# Antibody Fv substitutions against a bromo domain-containing protein

Target, a bromo domain-containing protein (residues unprefixed): EQTPLQEALNQLIRQLQRKDPSAFFSFPVTDLVAPGYSSIIKRPMDFSTMKDKVKKECYKSLDELMVDFKIMCENAMIYNKPDTIYHKAARKLLHSGMKILSQVCIE

Starting Fv (heavy chain H: and light chain L:, each numbered sequentially): VH: QVQLVQSGAEVKKPGASVKVSCKASGYTFLYFPIHWVRQAPGQGLEWMGRIFPYAAHTKYAPRLQDRVTMTRDTSTSTVYMELSSLRSEDTAVYYCARQPDGPEAYWGQGTTVTVSS VL: DVVMTQSPLSLPVTLGQPASISCKSSQSLRDDFGDNELNWFQQRPGQSPRRLIYEASKRASGVPDRFSGSGSGTDFTLKISRVEAEDVGVYYCMQSFTLPWTFGQGTRLEIK

Modelled complex:
């Protein structure tokens, strides 16, 4: 039912999400949760949005998912000061996720 | 200013359950996880678990995961910790603590739970 | 679980003198970015724990500069340069590197 690319992308997202056990990045950030967010972050991203983009076949390659993954992590580091929980969580997730992505992108 | 105000002391019999509340104020409730830590009389501190109020995502200490449940009520900015099948060794002061954020850390005043046979 | 071991467990100190407490972890608390996820807490009699130090050496908000932390990896130290009467209580180290958080046994600081 899914294309081989969709299967690979969904499996990759599952691997990346295991590196976010607190689910900090599972759902979109709203201004209710983070005051002023939409005025600071112009291209919001989260794992649920990535899954929806896979379902809608918006990604042509693993590299395009990697770009969205990087944007998600970078958004948190932009919005949150370096000594804060979400900045540090995003930094660690980006590091761990790029290790996973380097492994997979050897196709 | 940030405050975490806990419910009052409880006395329970073995086998019962207890539910302790922690009402948060002075900050954006959904933005920070809340942890629960307990301290038996004359003992050190034991982490019990954490809830992230935004989506009620939880993580529990393996020793307690079969008996502890953490929930929240976003309308009252309150988290709850429920511990079931109580034993005498569950006698402790139970603290809620907001996830530390750089130099900022906040703890509730503590709730004494006494389990007596 | 990461085991945290404190020494000494009891620390009688003369007012105005320095105090030093050691904490060792069963695994490195240093992350890939060089940050040590080690915290120090003070619990005065009858009170909730109060965080003194985070990231091994940074003072939390409102903590006097007579408190300092040092160390990295597995070995950490809390120092009080001049002990005051209000410093009486139990001191705990805690690792926040991984869940579950784990605490040292505590060091009871008392005035001689």
């Amino acid at each position: 039912e899914q294309t081989p690319l969709q299967e690979a992308l969904n499996q990759l997202i599952r691997q990346l999400q295991r590196k976010d056990p607190s689910a900090f990045f599972s759902f979109p950030v709203t201004d209710l949760v983070a005051p002023g967010y939409s005025s600071i972050i112009k291209r919001p991203m989260d794992f649920s949005t990535m899954k929806d983009k896979v379902k809608k076949e918006c990604y042509k390659s693993l590299d395009e998912l990697m770009v969205d993954f990087k944007i998600m992590c970078e958004n948190a580091m932009i919005y949150n000061k370096p000594d804060t929980i979400y900045h540090k969580a995003a930094r660690k997730l980006l590091h761990s996720g790029m290790k996973i992505l380097s492994q997979v992108c050897i196709e | 200013q940030v405050q975490l105000v806990q419910s009052g002391a409880e006395v329970k019999k073995p086998g019962a359950s207890v539910k302790v509340s922690c009402k948060a104020s002075g900050y954006t409730f959904l933005y920070f996880p809340i942890h629960w830590v307990r301290q038996a009389p004359g003992q050190g501190l034991e982490w019990m678990g954490r809830i992230f109020p935004y989506a009620a995502h939880t993580k529990y200490a393996p020793r307690l995961q079969d008996r502890v449940t953490m929930t929240r009520d976003t309308s009252t900015s309150t988290v709850y910790m429920e511990l079931s099948s109580l034993r005498s060794e569950d006698t402790a002061v139970y603290y809620c603590a907001r996830q530390p954020d750089g130099p900022e850390a906040y703890w509730g005043q503590g709730t004494t739970v006494t389990v007596s046979s | 679980d990461v085991v945290m071991t404190q020494s000494p467990l009891s620390l009688p100190v003369t007012l105005g003198q320095p105090a030093s407490i050691s904490c060792k972890s069963s695994q490195s608390l240093r992350d890939d970015f060089g940050d040590n996820e080690l915290n120090w807490f003070q619990q005065r009699p009858g009170q909730s724990p109060r965080r003194l130090i985070y990231e091994a050496s940074k003072r939390a908000s409102g903590v006097p500069d007579r408190f300092s932390g040092s160390g990295s990896g597995t070995d950490f130290t809390l120092k009080i340069s001049r002990v005051e009467a209000e410093d009486v209580g139990v001191y705990y180290c805690m690792q926040s590197f991984t869940l579950p958080w784990t605490f040292g046994q505590g060091t009871r600081l008392e005035i001689k």

All structures and outcomes here were computed, and none was confirmed by experiment.

## 1. H:D101->H

Against the starting design, the first baseline, H:D101->H was predicted to bind far more weakly. In CDR-H3, the aspartate had rested against T84 and hydrogen-bonded to the I85 backbone. A bulkier ring probably could not replace that compact acceptor, although the candidate had no reliable pose to confirm this.

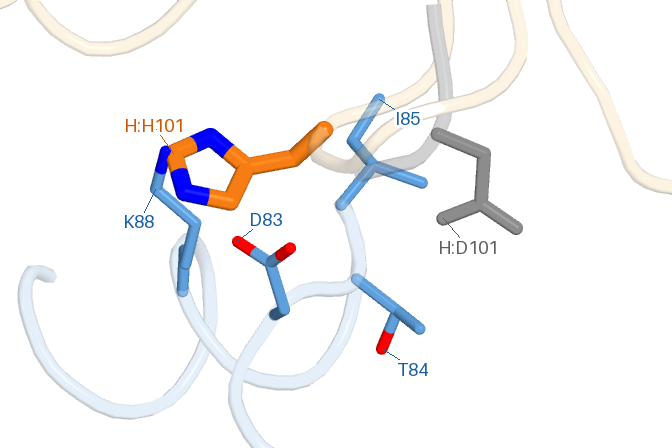
H:D101->H laid onto the baseline pose near D83, T84, I85 and K88, with the old side chain gray, the new one orange and target residues blue. Only one of the repeated predictions is pictured each time, with dashes for its possible hydrogen bonds; the text follows the consensus of the predictions, so the two can differ.

## 2. H:Y54->E

Once H:Y54->E was introduced in CDR-H2, predicted binding stayed about the same, and the baseline stood. Tyrosine had touched F27 and V33 and hydrogen-bonded to the P28 backbone, whereas glutamate kept only V33. Several neighbours also lost packing, perhaps offset by new contacts from H:Y31 to A34 and H:F52 to S22.

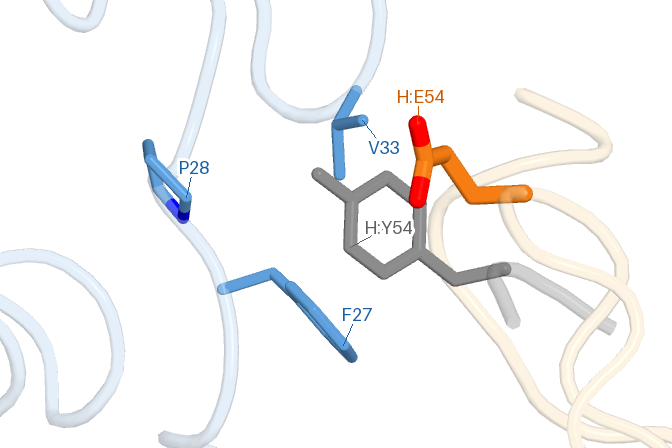
H:Y54->E beside F27, P28 and V33.

## 3. L:F33->D

Carrying L:F33->D in CDR-L1, the Fv formed a weaker modelled interaction than the baseline. Phenylalanine had lain against R91, K92 and H95; the candidate could not be placed with confidence. An acid might seem suited to basic neighbours, but arginine and lysine also have long hydrocarbon stems, which probably favored the ring.

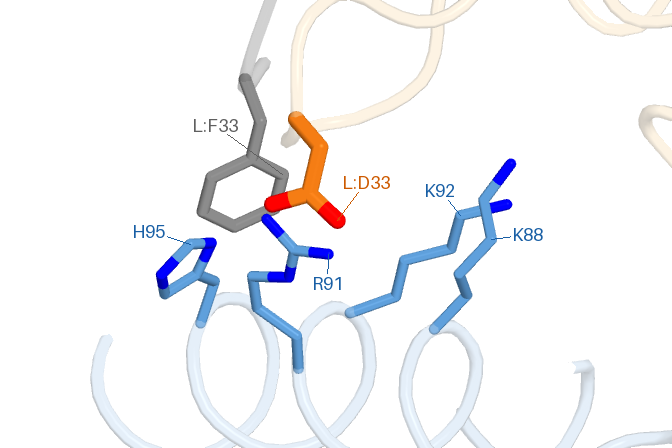
L:F33->D among K88, R91, K92 and H95.

## 4. L:K58->S

Checked in silico, L:K58->S looked like a downgrade. This CDR-L2 lysine had formed a salt bridge with D83. The new pose was uncertain, but a short, neutral serine could not supply that charge pairing.

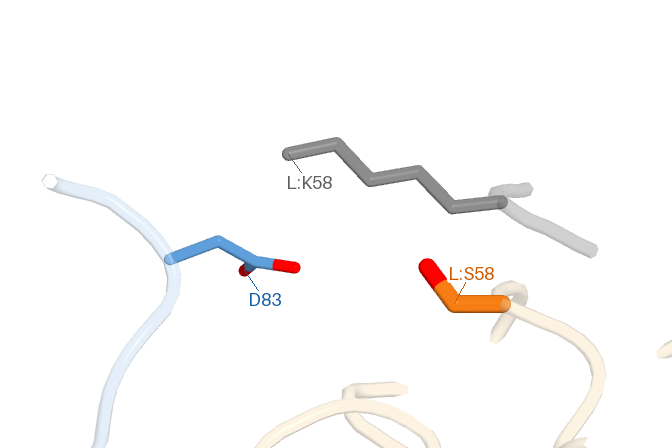
L:K58->S near D83.

## 5. H:P33->L

With H:P33->L in CDR-H1, the complex was expected to be less stable. Proline had sat against F24, and no dependable pose emerged for leucine. The larger side chain may have crowded the site, or the loop may have needed proline's rigidity.

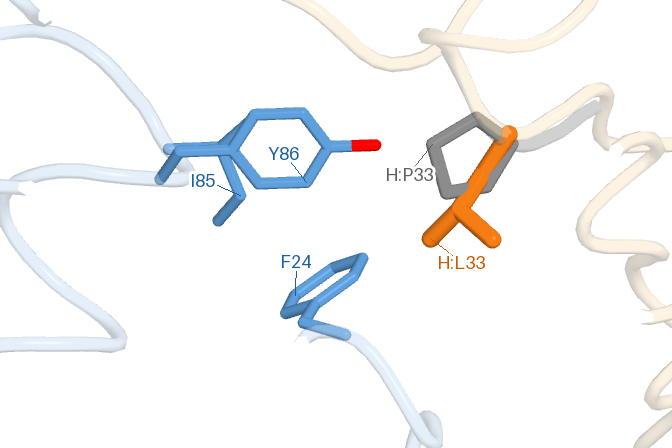
H:P33->L with F24, I85 and Y86.

## 6. L:Y54->F

Compared with the baseline, the framework candidate L:Y54->F was predicted to bind more weakly. Tyrosine had both touched and hydrogen-bonded to D83. Although the new contacts were unresolved, phenylalanine lacks only the hydroxyl, suggesting that the hydrogen bond mattered.

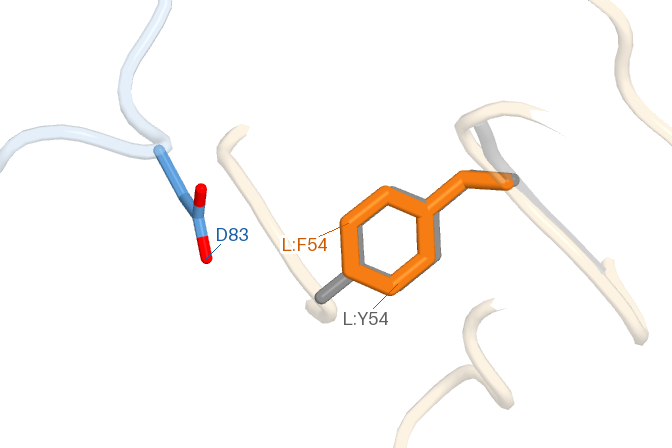
L:Y54->F beside D83.

## 7. L:D32->E/L:D35->E

Once L:D32->E/L:D35->E entered CDR-L1, the Fv became a tighter predicted binder and the new baseline. L:E32 still touched H95 but lost aspartate's hydrogen bond to it and the salt bridge to K99. L:E35 preserved the bridge to R91. Longer acids may have reached this basic helix more comfortably, but the contacts did not explain the gain, and this candidate alone could not apportion it.

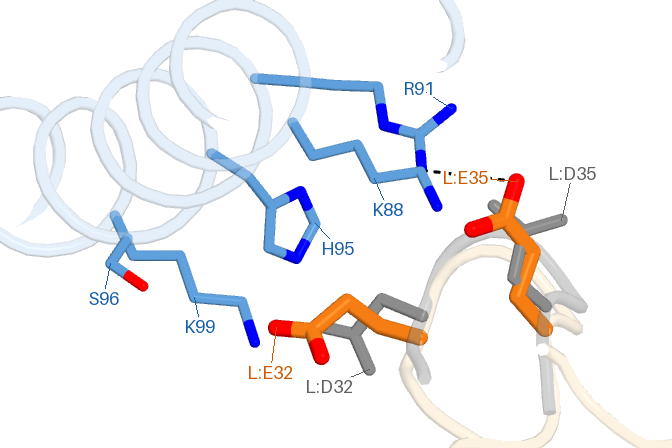
L:D32->E/L:D35->E alongside K88, R91, H95, S96 and K99.

## 8. H:Y31->G/H:D101->N

With H:Y31->G/H:D101->N, the computed interaction was far weaker than the baseline's. In CDR-H1, H:Y31 had contacted V33, A34 and Y86, with a hydrogen bond to N80 and a backbone hydrogen bond to Y86. H:D101 had engaged T84 and the I85 backbone. The candidate lost a ring and a charge together and gave no trustworthy pose, so neither substitution could be blamed alone.

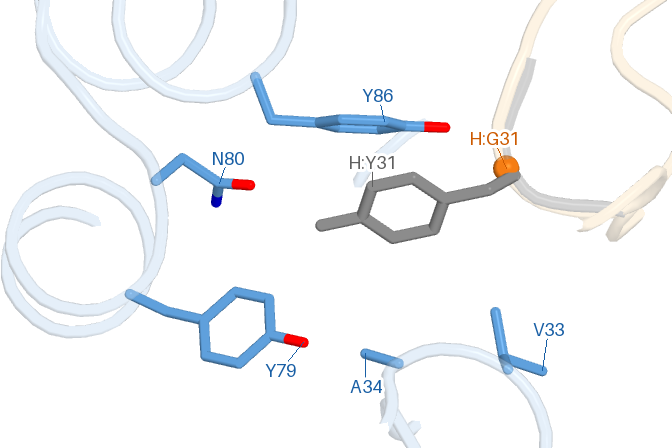
H:Y31->G laid onto the baseline pose near V33, A34, Y79, N80 and Y86.

## 9. H:Y31->R

In silico, H:Y31->R looked like a large upgrade, and it was carried forward. Arginine kept the hydrogen bond to N80 and the backbone bond to Y86, while giving up tyrosine's packing against V33, A34 and Y86.

Elsewhere, H:F32 met Y86 as H:F52 left it, and H:D101 settled against I85. H:R50 lost a hydrogen bond to S22, and L:K58 approached the like-charged K88. A flexible hydrogen-bond donor may have let the loops seat better, though these mixed changes did not account for the size of the gain.

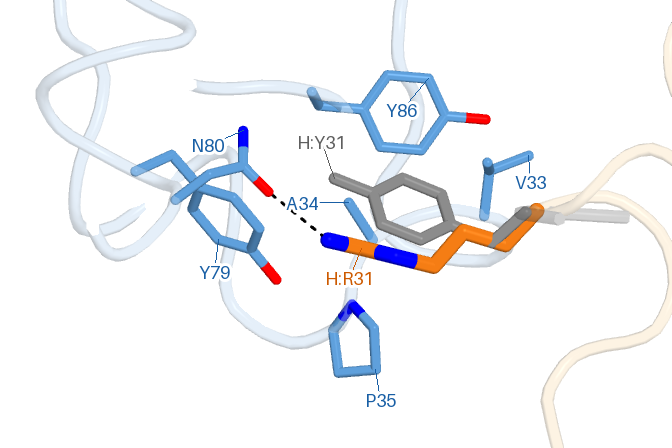
H:Y31->R among V33, A34, P35, Y79, N80 and Y86.

## 10. L:F33->Q

Given L:F33->Q, the complex was expected to lose stability. Glutamine retained the ring's contact with R91 but not those with K92 and H95, and L:E35 lost a salt bridge it had been making to K88. As with aspartate, a polar side chain seemed a poor replacement for a broad aromatic face.

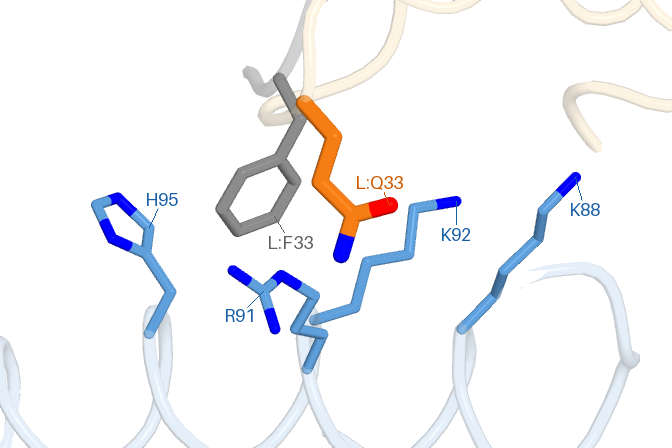
L:F33->Q facing K88, R91, K92 and H95.

## 11. L:R30->E

The L:R30->E candidate and the baseline were predicted to bind about equally, so arginine stayed. Neither residue at this CDR-L1 position touched the target consistently, which probably explained why a charge reversal was tolerated. New packing between H:R31 and Y86 brought no evident benefit.

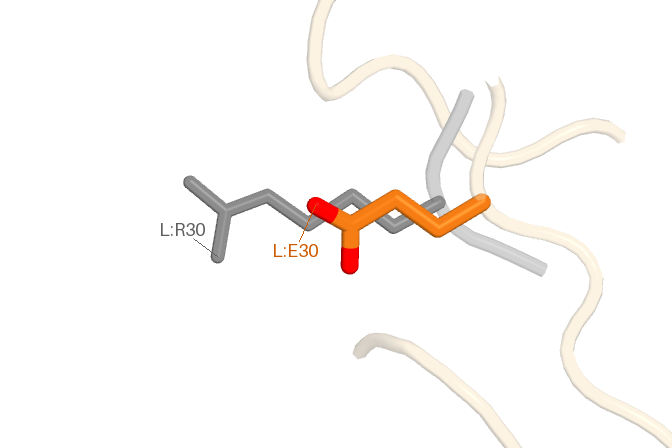
L:R30->E, with no target residue close enough to draw.

## 12. H:H57->F

After H:H57->F in CDR-H2, modelled binding was neither clearly tighter nor weaker, and histidine was retained. Phenylalanine kept the A23 contact and added F27. Meanwhile H:R50 regained its hydrogen bond to S22, and H:R31 replaced H:F32 against Y86. Extra contacts thus did not guarantee a better prediction.

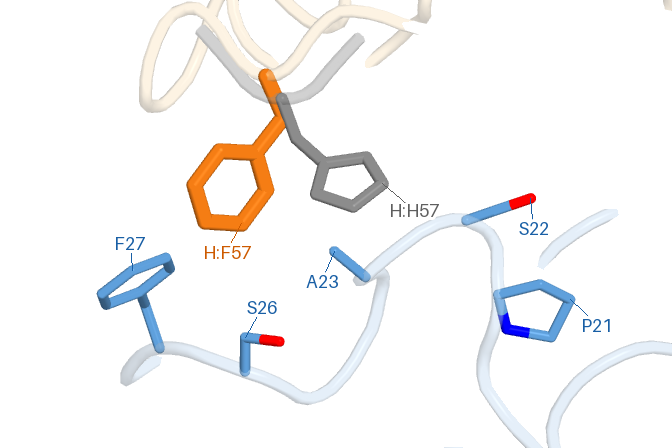
H:H57->F near P21, S22, A23, S26 and F27.

## 13. L:E32->D

Carrying the reversion L:E32->D, the Fv roughly matched the baseline in predicted binding, so glutamate remained. Both acids touched H95, and aspartate restored the hydrogen bond to it. This indifference suggested that L:D35->E had supplied the gain in candidate 7, although the background now also included H:R31.

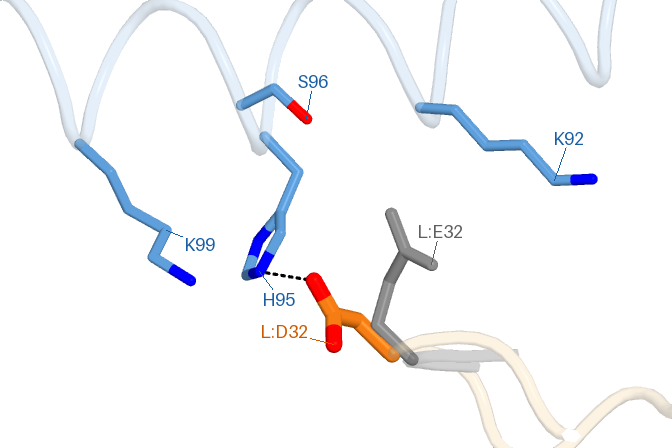
L:E32->D with K92, H95, S96 and K99.

## 14. H:A55->I

Assessed computationally, H:A55->I looked like an upgrade and became the baseline. Both side chains at this CDR-H2 position contacted F27, while H:Y54 now lost its own contact with that ring. The larger, branched isoleucine plausibly covered this hydrophobic surface better than alanine's methyl group.

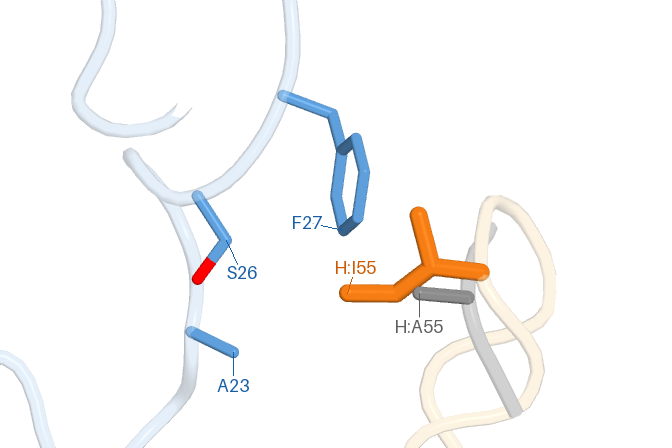
H:A55->I beside A23, S26 and F27.

## 15. H:R50->H

With H:R50->H in CDR-H2, the complex was expected to be about as stable as before, and the baseline held. Arginine had leaned on S22 and hydrogen-bonded to its backbone, whereas histidine only grazed it. New contacts from H:F52 to A23 and H:H57 to S22 may have compensated.

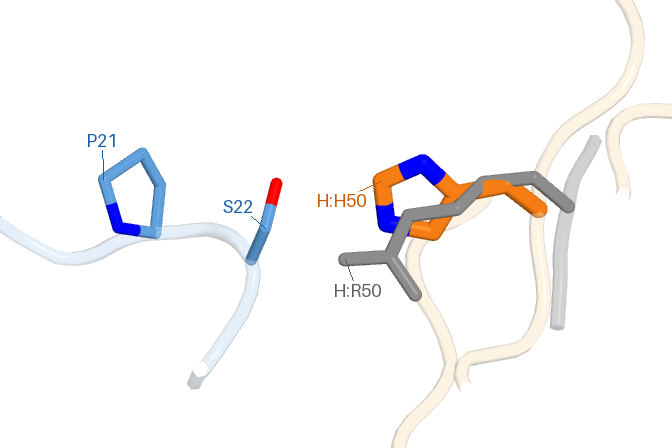
H:R50->H near P21 and S22.

## 16. H:Y54->L

Set against the baseline, H:Y54->L was predicted to bind less tightly. Leucine lost the hydrogen bond to the P28 backbone and most of the V33 contact, although H:R31 now reached V33. Glutamate had lost the same bond without penalty on an earlier baseline while staying against V33, so reduced packing there seemed the likelier cause.

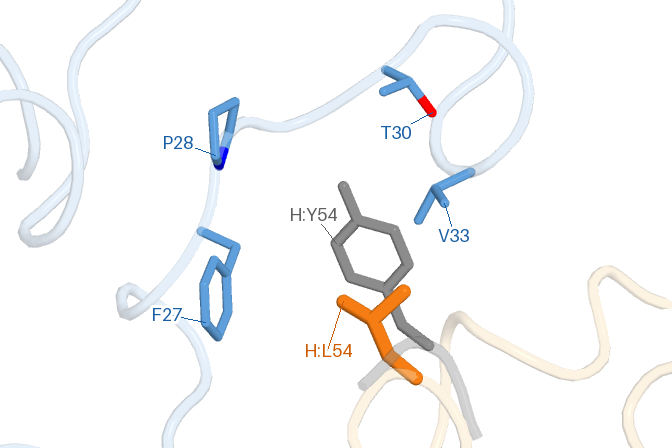
H:Y54->L with F27, P28, T30 and V33.

## 17. H:F52->V

Once H:F52->V was introduced in CDR-H2, the Fv became a weaker predicted binder, so phenylalanine stayed. Its ring had pressed against F24, whereas valine scarcely reached F24 or S22 and was probably too short. H:F32 also lost Y86. A new contact from H:H57 to S22 and the separation of L:K58 from K88 did not make up the difference.

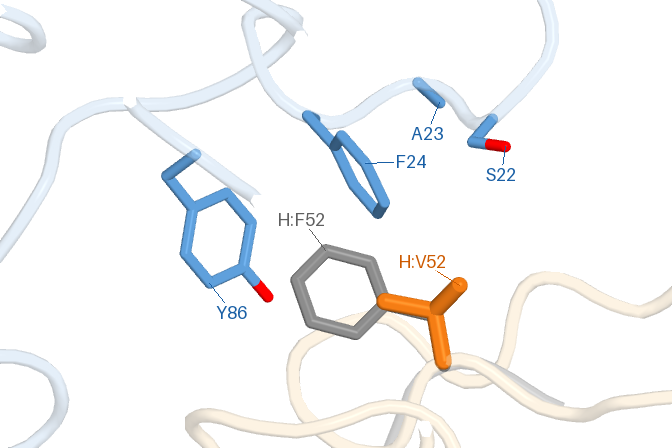
H:F52->V among S22, A23, F24 and Y86.

## The final design and what the predictions favored

Candidate 14 was the best overall, with far stronger predicted binding than the start. It carried H:Y31->R/H:A55->I/L:D32->E/L:D35->E, and its interface was modelled with confidence.

Final Fv: VH: QVQLVQSGAEVKKPGASVKVSCKASGYTFLRFPIHWVRQAPGQGLEWMGRIFPYIAHTKYAPRLQDRVTMTRDTSTSTVYMELSSLRSEDTAVYYCARQPDGPEAYWGQGTTVTVSS VL: DVVMTQSPLSLPVTLGQPASISCKSSQSLRDEFGENELNWFQQRPGQSPRRLIYEASKRASGVPDRFSGSGSGTDFTLKISRVEAEDVGVYYCMQSFTLPWTFGQGTRLEIK

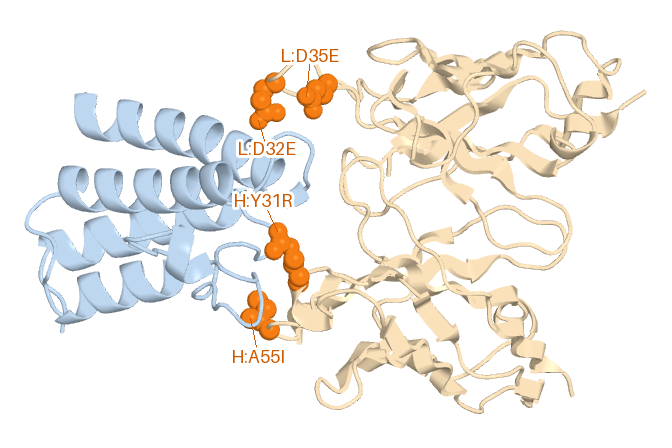
The whole final complex, with the target pale blue, the binder pale orange and side chains that differ from the start as orange spheres.

On the heavy chain, the predictions favored arginine at H:31, hydrogen-bonded to N80, and aspartate at H:101 against the I85 backbone. The target's exposed rings were best matched by hydrophobic partners: H:P33 and H:F52 at F24, and H:I55 at F27. H:54 appeared to need a side chain that stayed against V33.

On the light chain, they favored an aromatic L:F33 across R91, K92 and H95, flanked by acids, probably with glutamate preferred at L:35 near K88 and R91. D83 was best served by the hydroxyl of L:Y54 and the positive charge of L:K58.

H:50, H:57, L:30 and L:32 tolerated the alternatives tried. The predictions argued against histidine at H:101, leucine at H:33 or H:54, a smaller side chain at H:52, polar replacements at L:33, and removing either of those polar partners from D83.